# Minibinder substitutions against a CENP-V/GFA domain-containing protein

The target is a CENP-V/GFA domain-containing protein from Ascobolus immersus RN42.

Target sequence: MASTVPSTTTPPSNPTSHTSGGCHCGTIRYTLTTSLTPSTVVRCSCTHCFKHGKLAHLLSDESLPTLTLLSPLPSGSTAPLIGAADIQAALATDELKEKVGGYQYGKKVMTHYFCRGCGVHTFTIHVPGVSPFAADGGLRVGINVNAVDGLDMSGEEWKVVGGYLDGRGDFKQAVGKVPYGGGSW

Starting binder: SKELYMKIARELKAEMKAELEEEIAELKEENKDASPAEIQDMVNRLELEFQFGYAAVAMKLMEIFDYLDNQ

Computed backbone of the complex, before any changes:
């Protein structure tokens, strides 16, 4: 009975979808194309992730250029900002810093962007050559999965995600298959 | 020395990525009867291990360069 195989050809190996997200009050709005399933998500035990209730999805090389900021945009802008470099440059201006905060801590390997109005953390941009994930000098981006629109994580498949990071242990242990102590979950 | 660190990190990433692609090809060959979702789940876990394994090695390399800069 293993022969009824039409369904085995259906999903592509990495199905992607147009994804939107943002903060609660609507000031920060973004889109990207990515594959967002439990197996592409990590949970970290570090106190920053714990205190903010964050789940991380690290963008693949294919998803990275699709990150698009719809709001906030510089005054006079007529089009969304596409790509992490342009987004980062815009968010560094005094004008946009009024609306979007950037938080760094520890070795300052990445900037955590959050809405100054409602407090929601949305995405992170890693510092090239400083972050281990950006050691090659390219930009890398992560998103807070809990800021994604319409994602239903109530299913049993979300009880275990793709990886667990021991941020409280200063990342000395390999990516785990079960949660490390001190984190939520 | 920062440029040398990044050059080595780029070369390391390319090598580890090539090894990952070989592992993915072997995984698919060994699991031809698994569902597409099961295959994708296995691939995603290998890709996560690659990303964080690369970051772990990059951190060690960074520590070495920091040590050398303080000599």

All structures and effects on binding here are computed from a model of the interface, not measured.

## 1. Y5N+Q40H

The Y5N+Q40H mutant is predicted to bind less tightly than the starting design, which remains the template, the best design so far. In binder helix 1, Y5 rests on target A135, whereas N5 finds no steady partner. In helix 2, H40 trades target S13 and N14 for P15. The pose shifts, and neither substitution can be blamed alone.

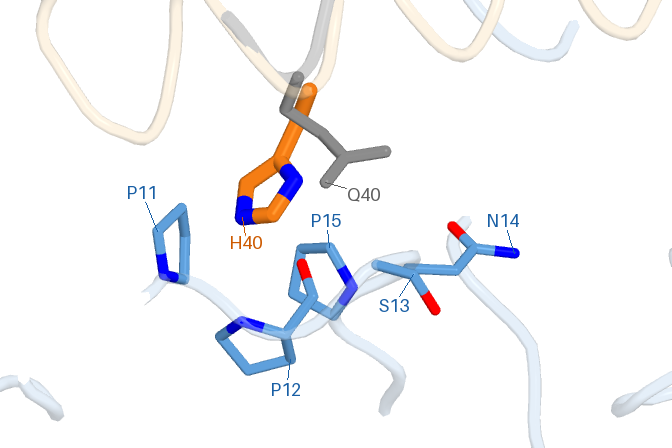
Q40H near target S13, N14 and P15, with the old side chain gray, the new one orange and target residues blue. Only one of the repeated predictions is pictured each time, with dashes for its possible hydrogen bonds; the text goes by what most predictions agree on, which may be fewer bonds.

## 2. F52W

F52W worsens predicted binding. In helix 2, F52 sits against a hydrophobic patch of target V42, F133, L165 and V175. Tryptophan keeps the others but loses V42, suggesting that its larger ring fits less well.

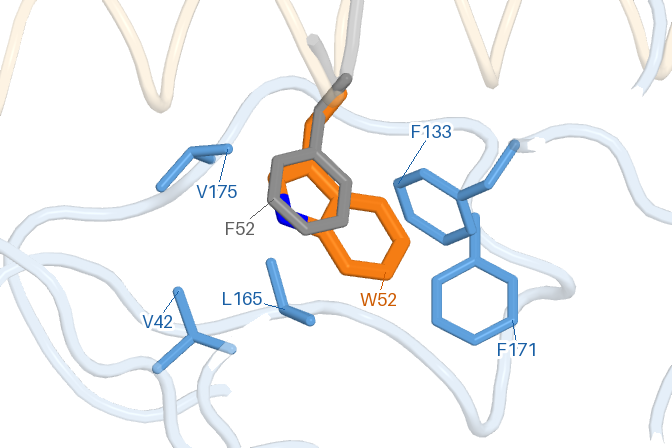
F52W with target V42, F133, L165 and V175.

## 3. R10V

Relative to the template, R10V weakens the modelled interaction. R10, in helix 1, hydrogen-bonds to the backbone of target D136. Valine still touches D136 but has no side-chain donor, which may explain the decline. Binder Y5 also leaves target A135.

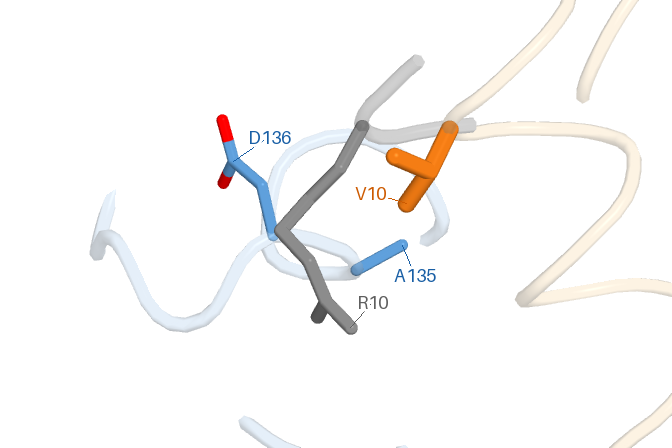
R10V beside target A135 and D136.

## 4. Y5I+K13V

The Y5I+K13V mutant is expected to bind less tightly. Y5 loses target A135, K13 loses its salt bridge to target D136, and neither replacement makes steady contact. Helix 1 settles into a shifted pose, plausibly because both shorter side chains fall out of reach.

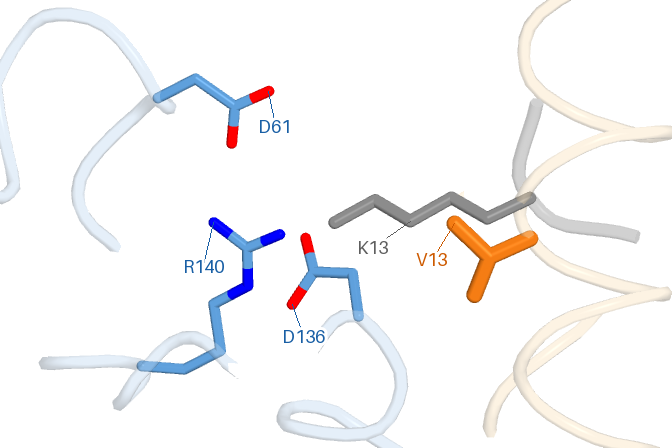
K13V with target D61, D136 and R140.

## 5. A9K+F52S

A9K+F52S makes computed binding far worse. K9 exchanges alanine's contact with target A135 for hydrogen bonds to the backbone of target S131 and A134. Small, polar S52 only grazes target V175, vacating the hydrophobic patch. The pose moves and binder K13 loses its salt bridge. The missing ring is a likely cost, though not isolated here.

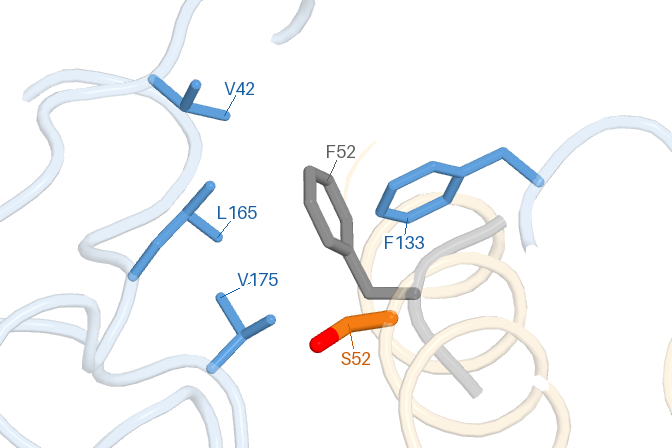
F52S facing target V42, F133, L165 and V175.

## 6. A9Y

With A9Y, the predicted interaction is weaker than the template's. Tyrosine lies against target P132 instead of A135, the pose shifts, and binder Y5, M6 and R10 lose their original packing. Position 9 seems to lie too close to the target loop for a bulky side chain.

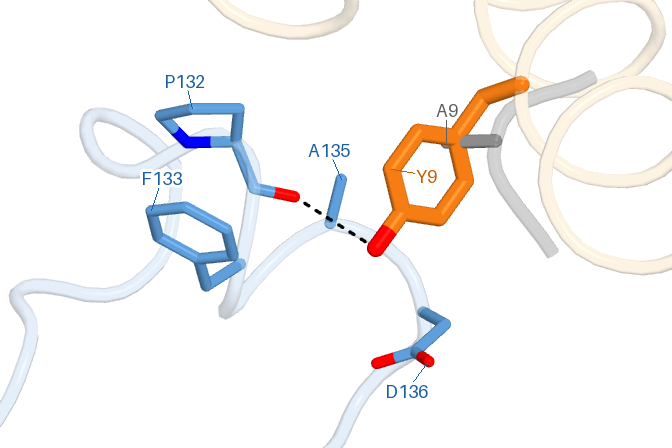
A9Y beside target P132, A135 and D136.

## 7. K13R+K28R

The K13R+K28R mutant is predicted to bind more tightly and becomes the template. R13 moves the salt bridge from target D136 to D61 and lies against both D136 and target R140, despite the latter's like charge. Arginine's longer reach and broad charged group may suit this acidic spot. Binder position 28 has no steady contact before or after, so R13 is the likelier contributor, although untested alone.

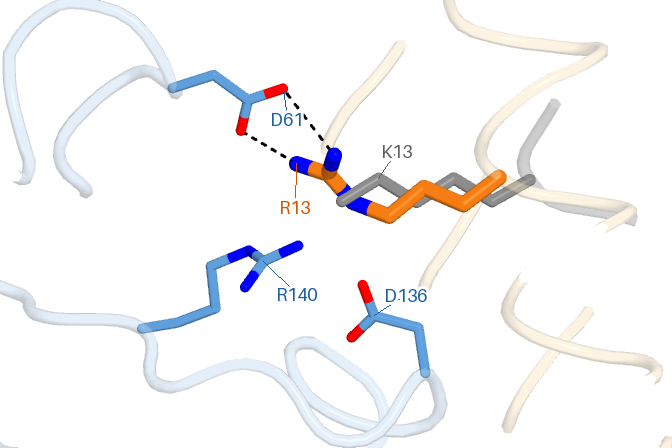
K13R among target D61, D136 and R140.

## 8. R10N+M59Y

R10N+M59Y makes modelled binding far worse. N10 still touches target D136, while Y59, in helix 2, leaves target P132 for V109 and F133. Losing a positive charge near D136 or crowding the loop with a ring could each contribute, but the contacts do not explain so large a drop.

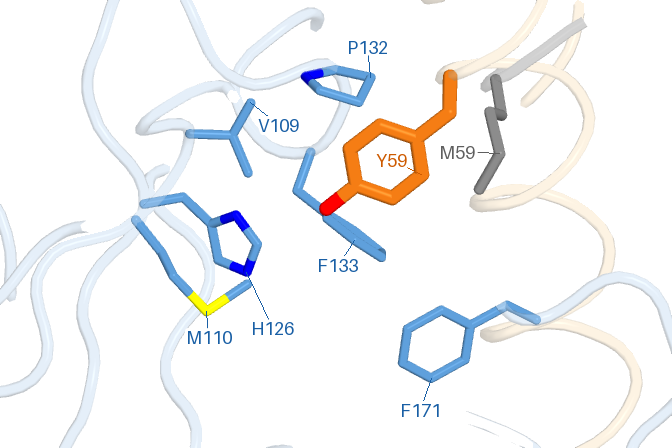
M59Y with target V109, P132 and F133.

## 9. Q51K

Q51K weakens the computed interaction relative to the template. Q51, in helix 2, rests against target L58, whereas lysine only brushes L58, L59 and S60. Looser packing and a charge beside leucine may outweigh the new hydrogen bond from binder R45 to the backbone of target V161.

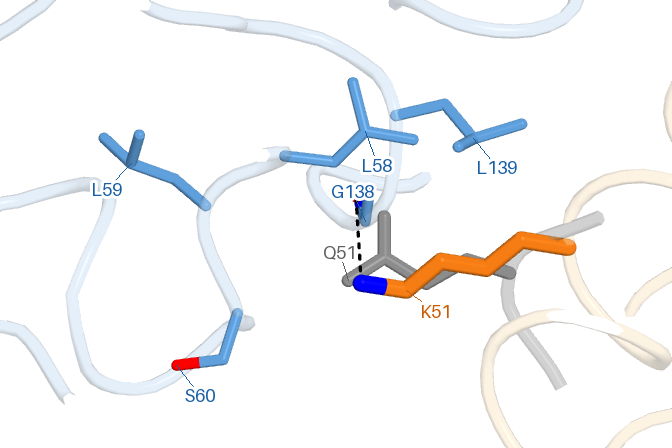
Q51K near target L58, L59 and S60.

## 10. A9N+R13P

The A9N+R13P mutant is predicted to bind far less tightly. The model cannot place it reliably, so its contacts are unknown. Proline cannot form R13's salt bridge to target D61 and probably disrupts helix 1, while asparagine adds bulk where A9 meets target A135.

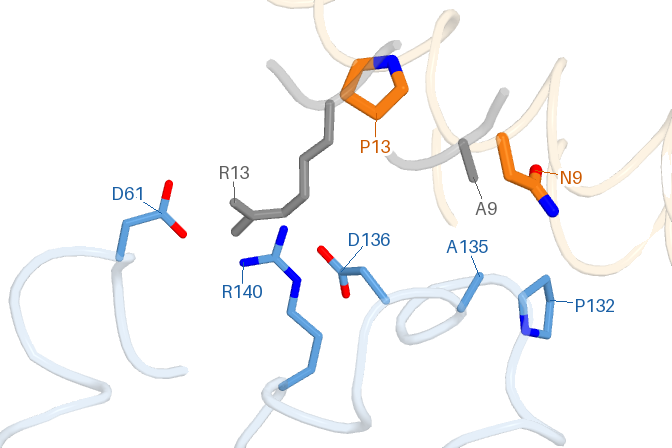
R13P and A9N with target D61, A135, D136 and R140.

## 11. L48M

L48M leaves predicted binding about the same, and the template is kept. Methionine, like leucine, contacts target V42 and G162 from helix 2. A flexible hydrophobic side chain of similar size apparently does the same job.

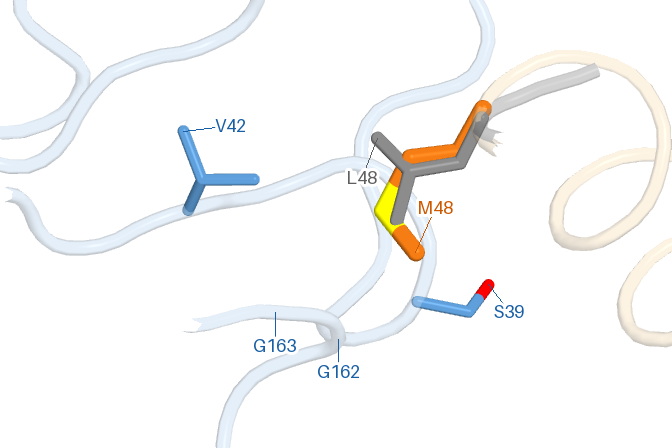
L48M against target V42 and G162.

## 12. L48I+Q51R

Relative to the template, L48I+Q51R gives a weaker modelled interaction. I48 keeps target V42 and G162 and adds T40 and V175. R51 keeps target L58 and hydrogen-bonds to the L59 backbone. These added contacts do not account for the decline.

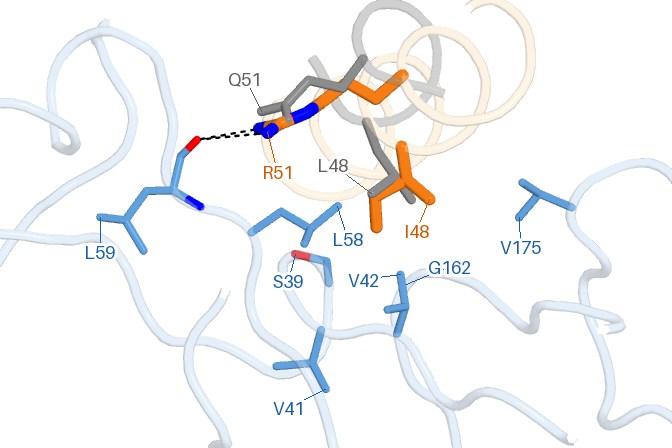
L48I and Q51R with target V42, L58, L59, G162 and V175.

## 13. Y54F

The Y54F mutant is expected to bind more tightly and is the new template, carrying R13 and R28 forward. Removing the hydroxyl from this helix 2 residue ends a hydrogen bond to the target D136 backbone, and the ring now rests on target A135. A nonpolar ring may seat better on this loop. Elsewhere, binder K17 gains target D61 and Q40 gains S35, while L48 loses V42.

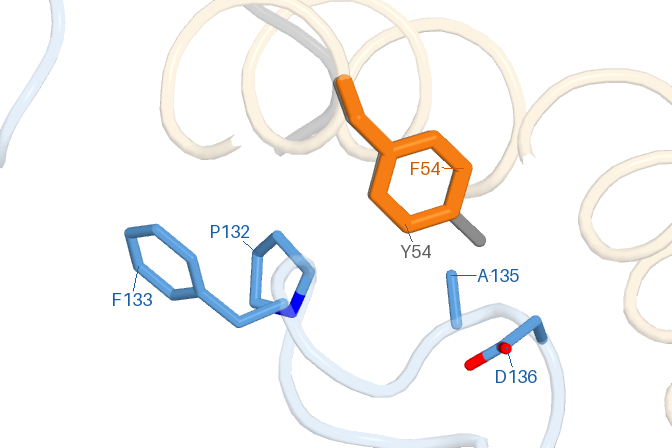
Y54F beside target A135 and D136.

## 14. F52L+A58G

F52L+A58G worsens computed binding. L52 retains target L165 and V175 but gives up V42 and F133. G58 lacks the methyl group that met target P132 and hardly reaches the loop. Both plausibly thin the hydrophobic packing, and glycine may also loosen helix 2.

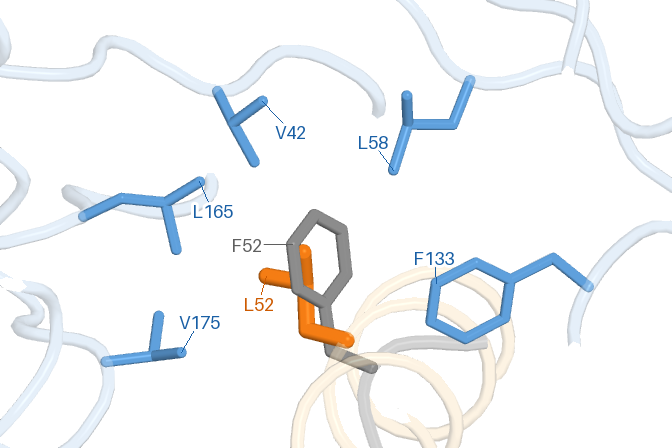
F52L with target V42, F133, L165 and V175.

## 15. E47R

E47R makes the predicted interaction weaker than the template's. E47, in helix 2, touches target S60 near the like-charged E62. Arginine forms a salt bridge with E62 but leaves S60, and binder Q40 and M62 lose target S35 and A135, respectively. The charge pairing looks favorable, so the cause is unclear.

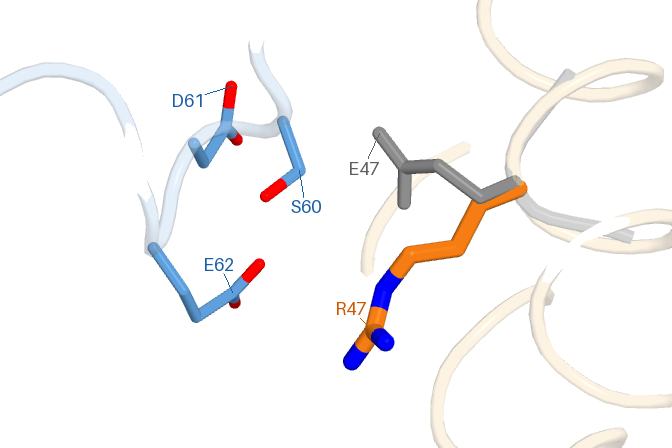
E47R near target S60, D61 and E62.

## 16. A37L

The A37L mutant is modelled to bind about as tightly as the template and is not carried forward. Both side chains only skim target S13, so extra bulk at this end of helix 2 seems to find little to cover.

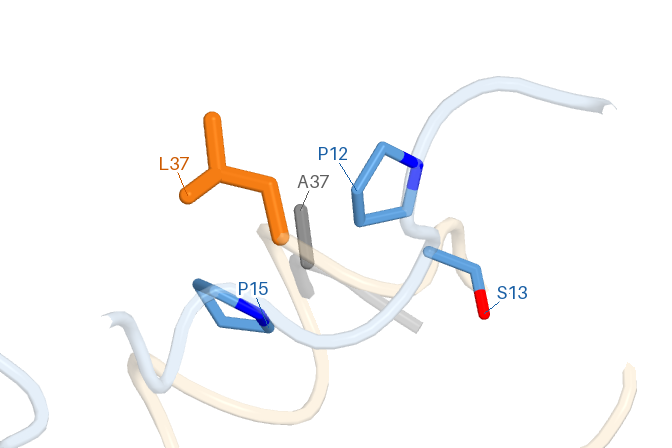
A37L near target P12, S13 and P15.

## 17. P36T+Q51Y

P36T+Q51Y makes predicted binding far worse. T36 loses proline's faint contact with target S13, while Y51 keeps target L58 and adds F133. The pose shifts, pulling binder K2 and Y5 off target G129. The new ring may wedge the binder out of place, though losing proline at the start of helix 2 could also matter.

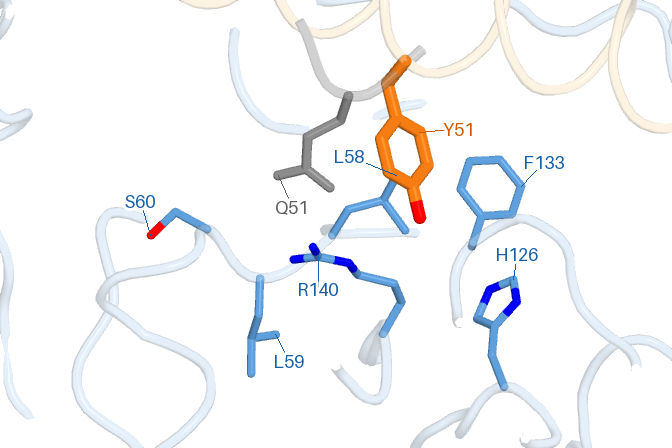
Q51Y with target L58 and F133.

## 18. E23Q

With E23Q, the computed interaction is neither stronger nor weaker, and the template stays. This helix 1 position has no steady target contact in either form, which probably explains why its charge matters little.

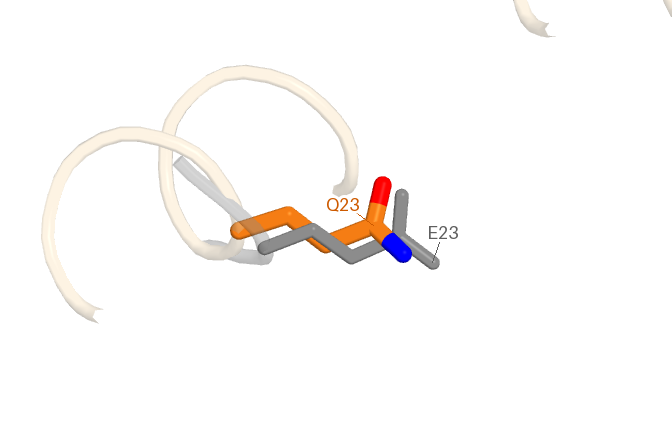
E23Q, with no target residue close enough to draw.

## What this target wants from a binder

The best design is K13R+K28R+Y54F, with a confidently modelled interface and tighter predicted binding than the start.

Final binder: SKELYMKIARELRAEMKAELEEEIAELREENKDASPAEIQDMVNRLELEFQFGFAAVAMKLMEIFDYLDNQ

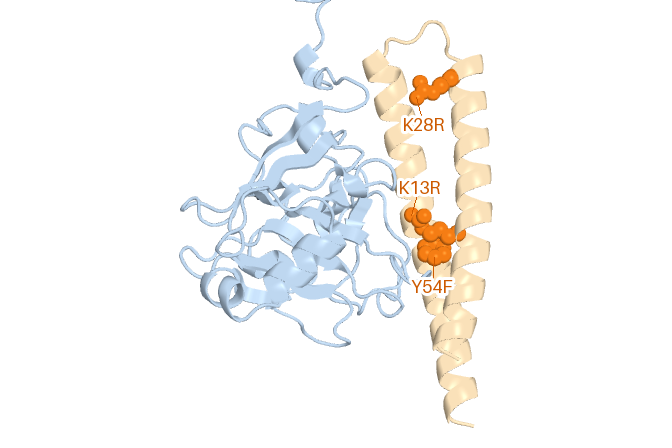
The final complex, with the target pale blue, the binder pale orange and the side chains that differ from the start as orange spheres.

The predictions favor a hydrophobic center on helix 2. Binder F52 covers target V42, F133, L165 and V175, and every mutant with a larger or smaller residue there fares worse. Phenylalanine is preferred to tyrosine at binder position 54, against target A135, and position 48 accepts leucine or methionine. Binder A55, A58, M59 and M62 surround target P132.

On helix 1, the predictions favor a small residue at position 9 against target A135, with long, positive side chains nearby. Binder R10 meets the target D136 backbone, R13 pairs with D61, and K17 pairs with D61 and E62. Y5 at target G129 also looks worth keeping, though it is only replaced alongside other substitutions.

The changes to avoid, by these predictions, are bulk at binder position 9, short side chains at 10 and 13, proline within helix 1, and lysine, arginine or tyrosine in place of Q51, with the caveat that several occur only in double mutants. Peripheral positions 23 and 37 offer no gain with the residues tried. An extra polar contact is no guarantee either: E47R adds a salt bridge yet weakens predicted binding, while Y54F gives up a hydrogen bond and strengthens it.